The target is the filamentation induced by cAMP protein Fic-like C-terminal domain-containing protein from Gammaproteobacteria.

Target sequence: MILRALEQSLTPQVTPQVTPQVGELLAALKGEMSREAIQGALQLQDRKSFRERYLQPALNAGWIEMTLPDKPNSRLQKYRLTAEGAALRRQQ

Starting antibody Fv, with heavy chain (HC) and light chain (LC) each numbered sequentially: VH: QVQLVQSGAEVKKPGASVKVSCKASGYISDFLGNNWMRQAPGQGLEWMGWIVGGNGWTTYADKFQGRVTFTLDTSISTAYMELSRLRSDDTAVYYCARKRLEPKTGLPIISIWGQGTLVTVSS VL: DVVMTQSPLSLPVTLGQPASISCRSSQSLLDSDGYSELHWYLQKPGQSPQLLIYLGSNRASGVPDRFSGSGSGTDFTLKISRVEAEDVGVYYCMQAAQFPLTFGQGTKLEIK

Folding the sequences together gives this model.
């Protein structure tokens, strides 16, 4: 309900809907994590589908961000909650 | 591989509460969601909501908001659904369901269902 | 909420004949990366639902190849090329593209 209540309270603004897949990713994200660490926490084996069904949608919706935005393909790349993502997670 | 085993059938009076357990026999990530559905006699499937581990994020279907609570005890791999202020139209089989990685593709899809728990509410 | 509409709701079929079930969503189920979060389940009499087809067209493990799924976005079809007695039950489509997760009304397949 917190995710749904937050979404409803933001109805006057255009806010991306949290999908079930992205909700799982947001629950798993602790601090700054590499793509592999997030995928491992979710126990997901297929890298392409993890990126396409989980990671990219979370990025596109603005719930998470890259720590190295100028180097999107860096091996050192990690991901963290945005201020918006952190606020959403706190309202559970 | 992984099985979900639910608690036994319950008979309740209107106004009471019921708590159904769902224990996983095997490992599934705590961060992959736990879904609850129900099915009234002769009716279709209805999603009640979802809870995921970590901070216990929940999403409830509107019609159950305020009457249902999901909890997790990850130390014993068990999810719980408690429904309060029961009415006769809450008579249903209640299911828990979780994702499994489909072997051919490795994709996580809701495919593991508990055996169901019949809750009968009668005056 | 995404409304899932199945047709037909009752499907009597002669053994060995094909069967087709339609599922339509009130909103597109495609995510931004091209996945349709549409799954098909069979509930045999007295059993829990079992997964048949996932993401529109992928056959779940252990499901016979006479079952196939097609469609994308809003219109999906489940086909059984030759119905066998073990196929009796209620077929449901379900979307997992957004909360709340929603099911079609169910299609009861019977042998006539």
């Amino acid at each position: 309900m917190i995710l749904r209540a937050l979404e409803q309270s933001l109805t006057p603004q255009v806010t991306p809907q949290v999908t079930p897949q992205v909700g799982e990713l947001l629950a798993a994200l602790k601090g700054e994590m590499s793509r592999e660490a997030i995928q491992g926490a979710l126990q997901l084996q297929d890298r392409k589908s993890f990126r396409e069904r989980y990671l990219q949608p979370a990025l596109n919706a603005g719930w998470i961000e890259m720590t190295l935005p100028d180097k999107p393909n860096s091996r050192l790349q990690k991901y963290r909650l945005t201020a918006e993502g952190a606020a959403l997670r706190r309202q559970q | 591989q992984v099985q979900l085993v639910q608690s036994g059938a319950e008979v309740k009076k209107p106004g009471a509460s019921v708590k159904v357990s769902c224990k996983a026999s095997g490992y599934i990530s705590d961060f992959l969601g736990n879904n609850w559905m129900r099915q009234a006699p002769g009716q279709g499937l209805e999603w009640m909501g979802w809870i995921v581990g970590g901070n216990g994020w929940t999403t409830y279907a509107d019609k159950f908001q305020g009457r249902v609570t999901f909890t997790l005890d990850t130390s014993i791999s068990t999810a719980y659904m408690e429904l309060s202020r029961l009415r006769s139209d809450d008579t249903a089989v209640y299911y828990c369901a979780r994702k499994r990685l489909e072997p051919k593709t490795g994709l996580p899809i809701i495919s593991i269902w508990g055996q169901g728990t019949l809750v009968t509410v009668s005056s | 909420d995404v409304v899932m509409t199945q047709s037909p709701l009752s499907l009597p079929v002669t053994l060995g004949q094909p069967a087709s079930i339609s599922c339509r969503s009130s909103q597109s189920l495609l995510d931004s990366d091209g996945y349709s979060e549409l799954h098909w389940y069979l509930q045999k009499p007295g059993q829990s639902p079992q997964l048949l087809i996932y993401l529109g067209s992928n056959r779940a493990s252990g499901v016979p190849d006479r079952f196939s799924g097609s469609g994308s976005g809003t219109d999906f079809t489940l086909k059984i090329s030759r119905v066998e007695a073990e196929d009796v039950g209620v077929y449901y489509c379900m979307q997992a593209a957004q909360f709340p997760l929603t099911f079609g009304q169910g299609t009861k397949l019977e042998i006539k």

Nothing here has been measured; all structures and effects on binding are a model's predictions.

The first design, HC W50->S/W57->T, gives a large predicted loss. In the starting antibody, HC W50 lies against target G23 and E24, while HC W57 covers target L26, L88 and R89 and hydrogen-bonds to Q92. With small polar replacements, the model cannot place the antibody reliably. Lost aromatic surface is the likely cause, though the two mutations cannot be weighed separately. The start remains the working design.

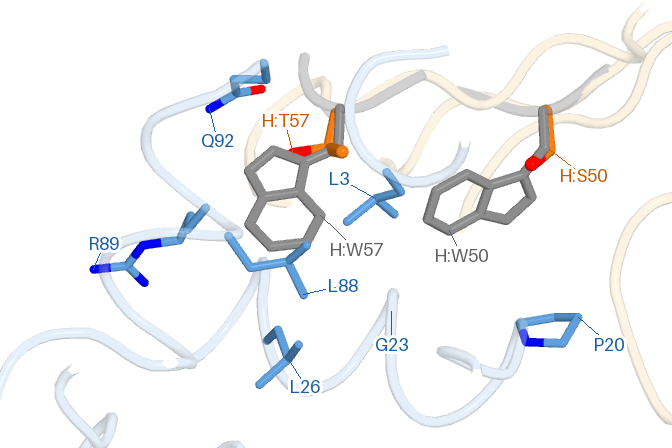
HC W50->S/W57->T overlaid on the earlier pose near target G23, L26, L88 and Q92, with old side chains gray, new ones orange and target residues blue. Here and below, any dashes link polar atoms that lie close in one sampled model; the text follows the consensus of the predictions, so the two can differ.

With HC F31->L/L32->Q, the modelled interface deteriorates sharply. HC F31 rests on a nonpolar patch formed by target A27, A28 and A41, and HC L32 grazes target E24, L42, L44 and Y54. The variant has no dependable binding geometry. A polar glutamine may sit poorly beside the target's leucines, but this pair does not isolate that effect.

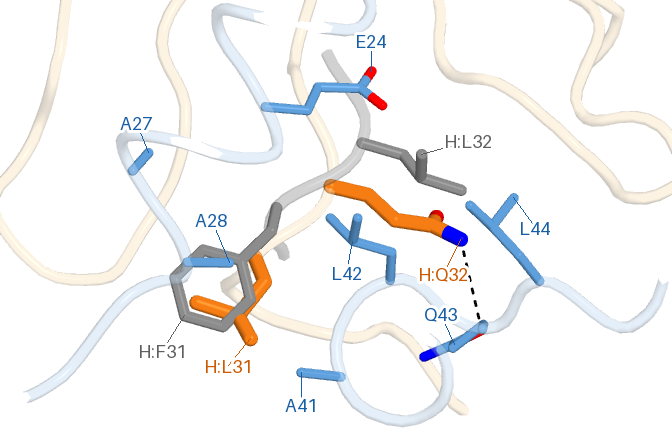
HC F31->L/L32->Q beside target E24, A27, A28, A41, L42 and L44.

HC G33->Y/LC E37->A is predicted to weaken binding greatly. The backbone of HC G33 hydrogen-bonds to target E24, and LC E37 forms a salt bridge with target R53. No trustworthy pose emerges after mutation. Glycine lets a backbone approach closely, so a tyrosine ring may crowd the site, while alanine cannot pair with arginine's charge.

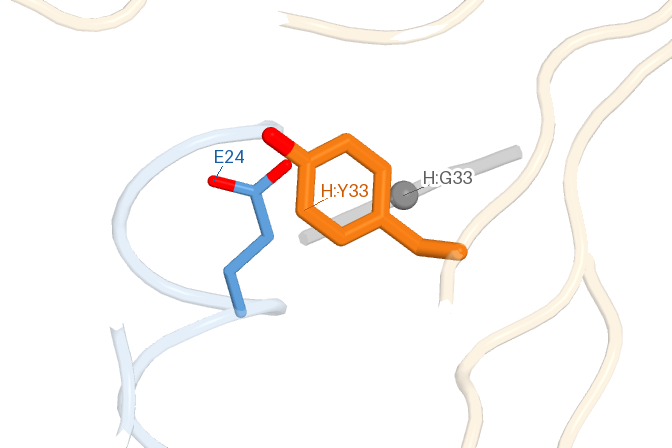
HC G33->Y superimposed on the earlier pose, with target E24.

LC Y35->K/F99->L leaves predicted binding about the same. LC Y35 lies along target S49, E52 and R53, whereas lysine finds no lasting partner. Leucine at LC 99 keeps target P20 but gives up T19. New interactions, including a salt bridge from LC D31 to target R53, may offset these losses. Neither mutation is kept.

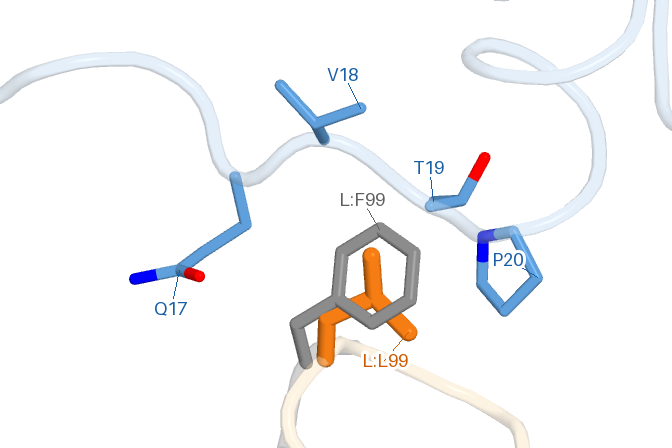
LC F99->L beside target Q17, V18, T19 and P20.

HC S29->N/F31->A brings a predicted gain. Serine at HC 29 hydrogen-bonds to the backbone of target A41; asparagine bonds to that of L42 instead and also engages Q43 with its amide. Alanine at HC 31 leaves the target's alanine patch and meets L42, while HC L32 settles against target E24. The loop may fit more snugly this way, and the phenylalanine ring is evidently dispensable in this combination. Both mutations enter the working design.

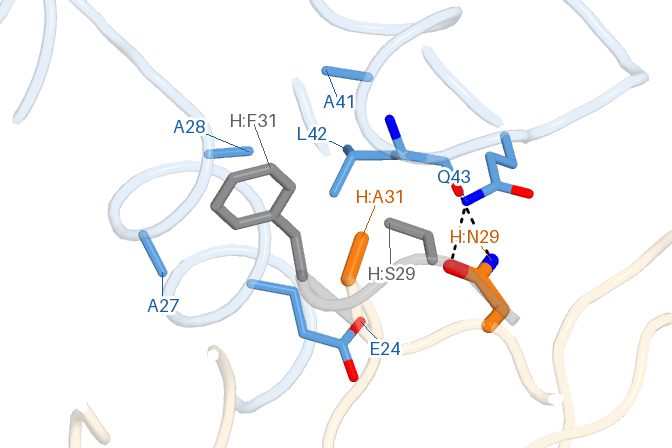
HC S29->N/F31->A with target A27, A28, A41, L42 and Q43.

For LC E37->T/F99->N, the result is a large predicted loss. The working design pairs LC E37 with target R53 and sets LC F99 against target T19 and P20, but the variant's placement is uncertain. Threonine removes the charge and asparagine removes a nonpolar face suited to proline, which probably undermines both patches at once.

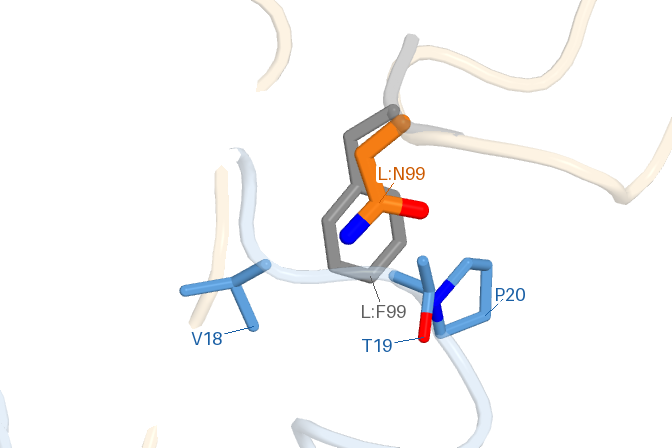
LC F99->N overlaid on the earlier pose near target V18, T19 and P20.

HC L32->H/LC E37->D is predicted to weaken binding. Histidine exchanges leucine's packing against target E24 and L44 for hydrogen bonds to E24 and the L42 backbone. The shorter aspartate still reaches target R53, but LC Y35 loses its hold on target E52 and R53. New hydrogen bonds need not repay lost packing, since polar groups must shed water to form them.

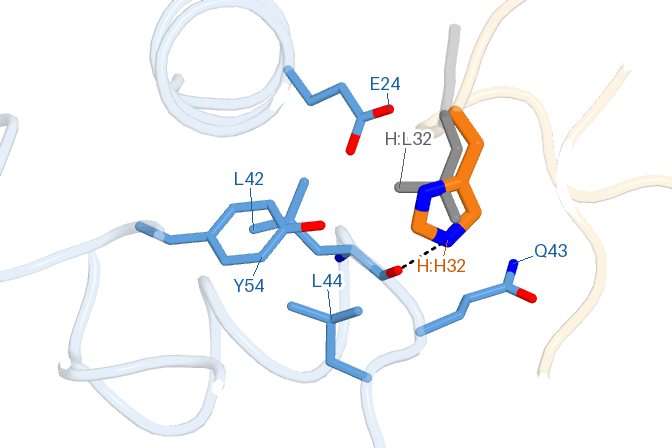
HC L32->H among target E24, L42, L44 and Y54.

The modelled interface deteriorates with HC Y27->L/LC E37->A. Leucine cannot make the hydrogen bond from HC Y27 to target Q43, and HC N29 loses its bond to that glutamine too. Alanine only brushes target R53. LC D31 and D33 form salt bridges with the arginine instead, but this apparently does not cover the combined cost.

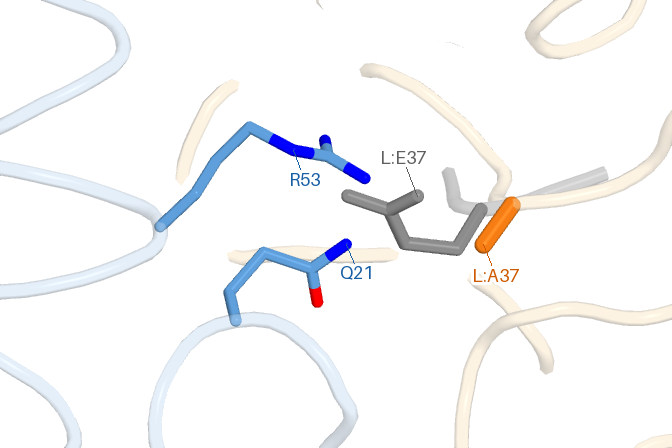
LC E37->A with target Q21 and R53.

HC L101->P/L107->F produces a large predicted loss. In this third HC binding loop, L101 contacts target Q45 and HC L107 skims target S49 and R53. The model finds no convincing arrangement for the variant. Proline restricts the backbone and phenylalanine needs more room, so either could disturb the loop that also carries HC K99, a salt-bridge partner of target E24.

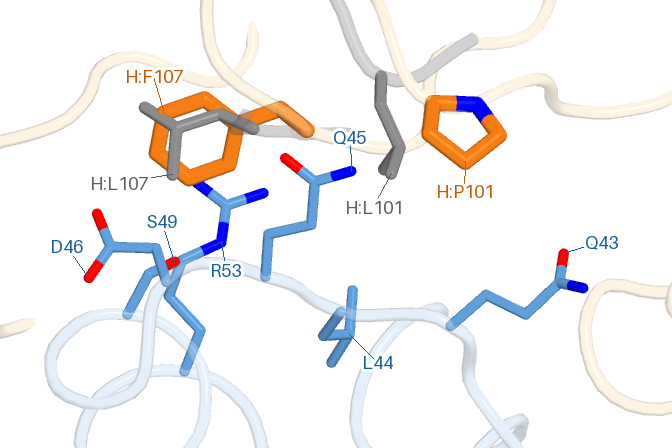
HC L101->P/L107->F near target L44, Q45, S49 and R53.

HC V52->L/L101->S is predicted to weaken binding severely. HC V52 sits against target E24, and HC L101 against target Q45; the variant cannot be positioned with any assurance. A longer side chain may crowd the first site while serine underfills the second. Both designs that replace HC L101 fare badly, but each carries another mutation.

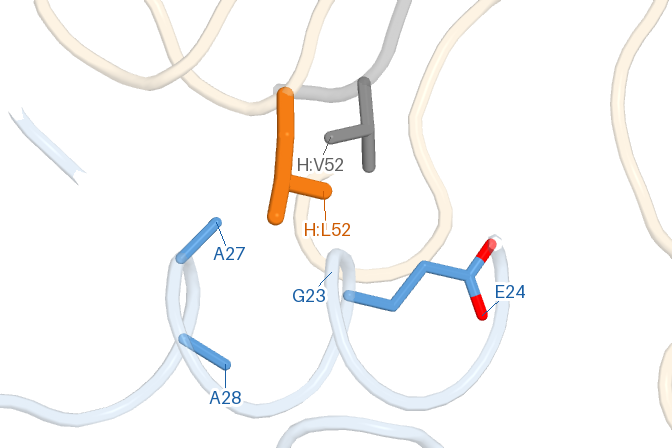
HC V52->L beside target G23, E24, A27 and A28.

With LC D31->E/D33->H, the modelled interface improves. LC D33 holds a negative charge close to target E52, whereas histidine keeps that contact and extends to target Q56. LC 31 goes from a glancing touch on target E52 and R53 to no persistent contact. Relief of charge repulsion is a plausible explanation, although histidine is not tested alone. Both mutations are carried forward.

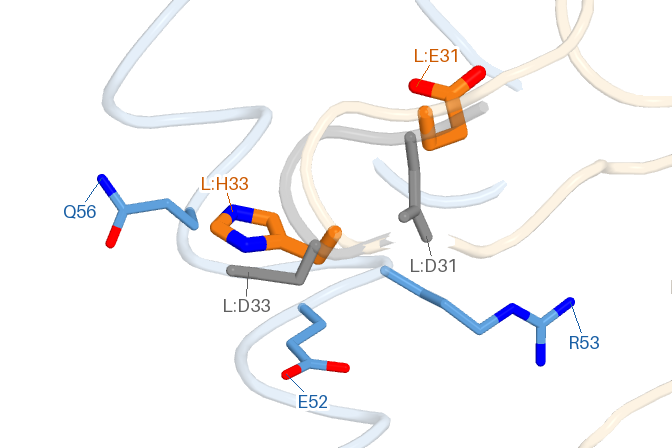
LC D31->E/D33->H with target E52, R53 and Q56.

HC G33->R/LC A96->I leads to a large predicted loss. HC G33 supplies the backbone hydrogen bond to target E24, and LC A96 lies at the fringe of target P20 and Q21. No reliable complex is obtained. Arginine might seem a natural partner for glutamate, but, as with tyrosine earlier, there may be no room for it. The bulkier isoleucine could also contribute.

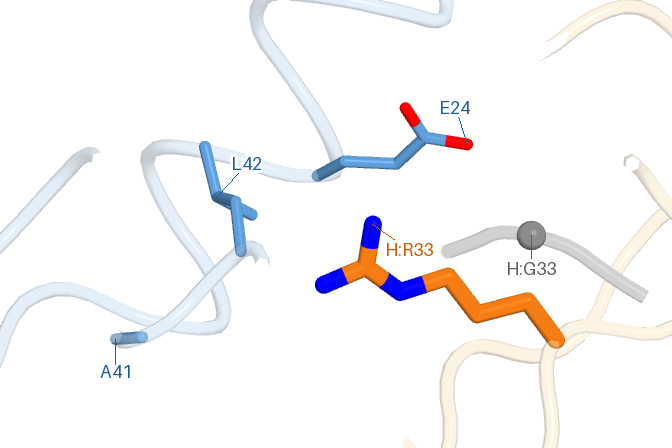
HC G33->R superimposed on the earlier pose near target E24, A41 and L42.

LC A96->D/F99->L is predicted to weaken binding. Aspartate stays only loosely in touch with target P20 and Q21, while leucine keeps P20 and adds V18. Elsewhere, LC H33 loses target Q56 and LC L55 loses target R53. Because the same leucine appeared in a neutral design, suspicion falls on the unpaired charge of aspartate, though the backgrounds differ.

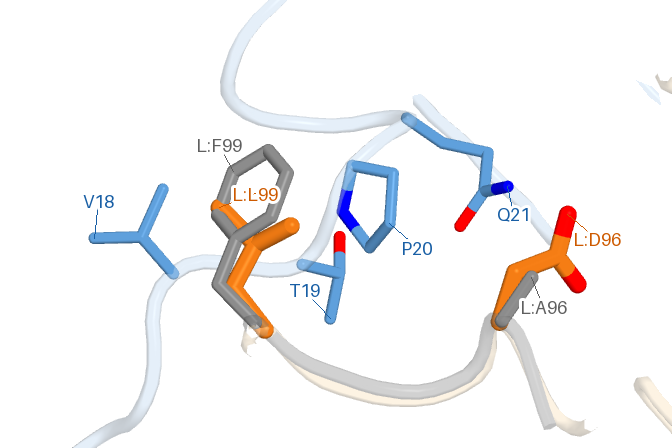
LC A96->D/F99->L beside target V18, T19, P20 and Q21.

Under HC W50->F/K99->Y, the modelled interface deteriorates greatly. HC K99 hydrogen-bonds to target Q21 and forms a salt bridge with E24, and HC W50 covers target G23 and E24. The variant's pose is unresolved. Tyrosine cannot supply the positive charge and phenylalanine offers a smaller ring, so both mutations plausibly erode the grip on the same glutamate.

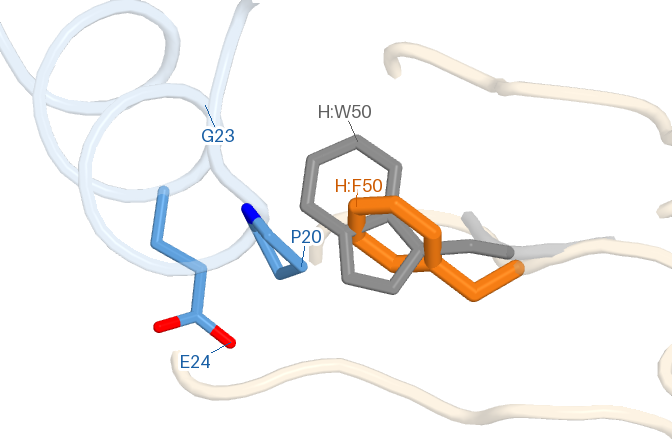
HC W50->F overlaid on the earlier pose with target P20, G23 and E24.

HC L32->Y/LC E37->K gives a large predicted loss. The old contacts, HC L32 with target E24 and L44 and LC E37 with target R53, give way to a different binding pose. Tyrosine now meets target A61, and lysine pairs with target E65 while lying near the like-charged R80. Extra bulk at HC 32 and a positive charge facing target R53 may together disfavor the original arrangement.

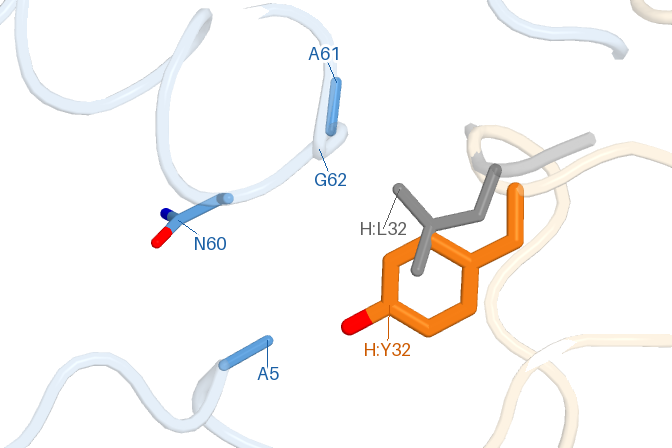
HC L32->Y near target N60, A61 and G62, with the earlier binder laid onto the variant's pose.

HC A31->G/LC A96->S is predicted to weaken binding greatly. Glycine reduces alanine's packing against target L42 to a faint touch, and serine remains marginal at target P20 and Q21. The hydrogen bond from HC N29 to target Q43 disappears, as does the contact of LC H33 with target Q56. A more flexible loop may matter, but these modest contact changes do not fully explain so large an effect.

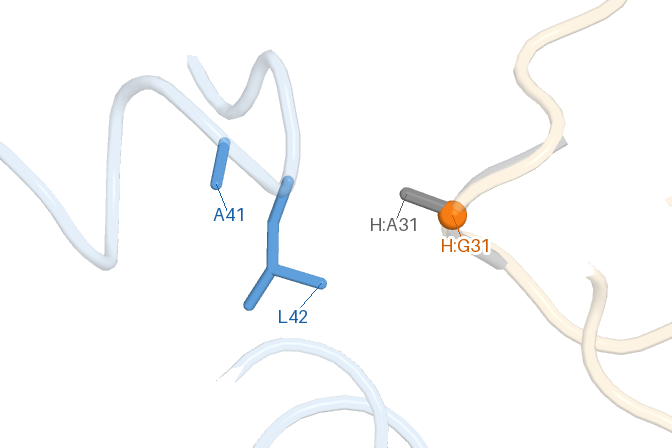
HC A31->G beside target A41 and L42.

HC N55->D/LC A97->L yields a predicted gain. HC N55 has no stable partner, whereas aspartate forms a salt bridge with target K30. Leucine at LC 97, like alanine, only grazes target T19 and P20. LC H33 and Y35 gain hydrogen bonds to the backbone and side chain of target E52, respectively, although some contacts lapse, including the HC W57 hydrogen bond to target Q92. The new charge pair is the clearest candidate, but leucine may contribute indirectly. Both mutations join the working design.

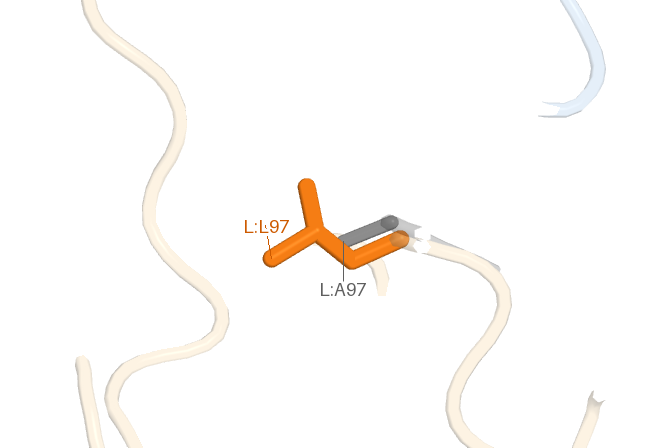
LC A97->L, with no target residue near enough to be drawn.

With HC G33->Y/K99->N, the modelled interface deteriorates severely. Both original residues engage target E24, through a backbone hydrogen bond and a salt bridge, and the lysine also bonds to target Q21. The model settles on no credible placement. Crowding and loss of charge around that glutamate are the likely reasons, and the working design is unchanged.

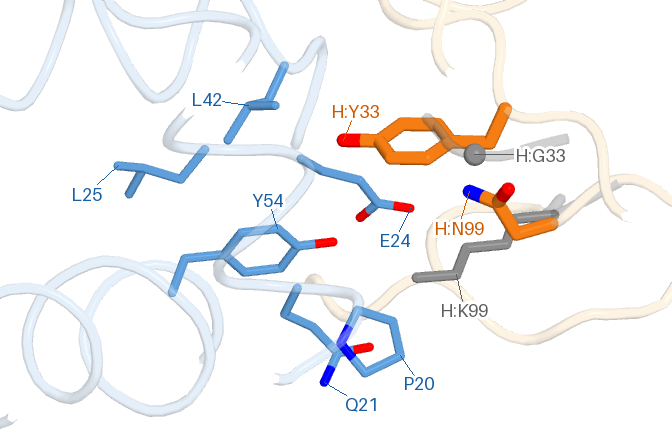
HC G33->Y/K99->N superimposed on the earlier pose near target Q21, E24, L42 and Y54.

The best design overall carries HC S29->N/F31->A/N55->D and LC D31->E/D33->H/A97->L. It shows a large predicted gain over the start, and its interface is modelled with confidence.

Final sequence: VH: QVQLVQSGAEVKKPGASVKVSCKASGYINDALGNNWMRQAPGQGLEWMGWIVGGDGWTTYADKFQGRVTFTLDTSISTAYMELSRLRSDDTAVYYCARKRLEPKTGLPIISIWGQGTLVTVSS VL: DVVMTQSPLSLPVTLGQPASISCRSSQSLLESHGYSELHWYLQKPGQSPQLLIYLGSNRASGVPDRFSGSGSGTDFTLKISRVEAEDVGVYYCMQALQFPLTFGQGTKLEIK

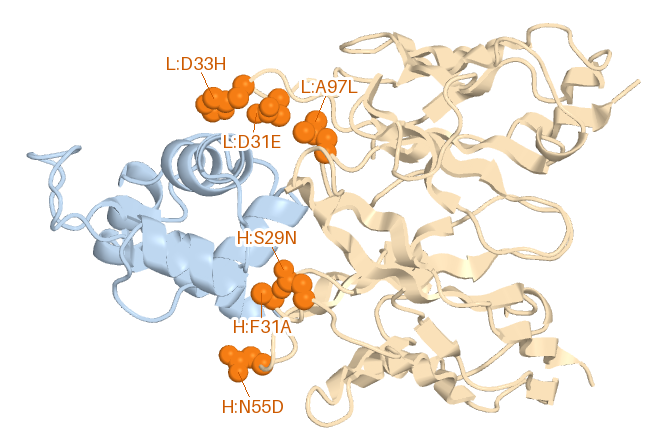
The whole final complex, with the target pale blue, the binder pale orange and side chains that differ from the start shown as orange spheres.

The predictions favor a binder that surrounds target E24, with glycine at HC 33 for close backbone approach, a positive lysine at HC 99, and aliphatic side chains at HC 32 and 52. They also favor keeping the broad tryptophan rings at HC 50 and 57 against the target's helices, leucine at HC 101 by target Q45, and glutamate at LC 37 opposite target R53. Because mutations come in pairs, these preferences for individual positions are inferences.

Around that core, the favored designs offer hydrogen-bonding groups at HC 27 and 29 to target Q43, alanine at HC 31 to target L42, an acid at HC 55 to target K30, histidine at LC 33 to target E52 and Q56, and a nonpolar side chain at LC 99 to target P20. The predictions argue against bulk at HC 33, polar or aromatic replacements at HC 32, glycine at HC 31, an acid close to target E52, and removing or reversing the charges that face target E24 and R53.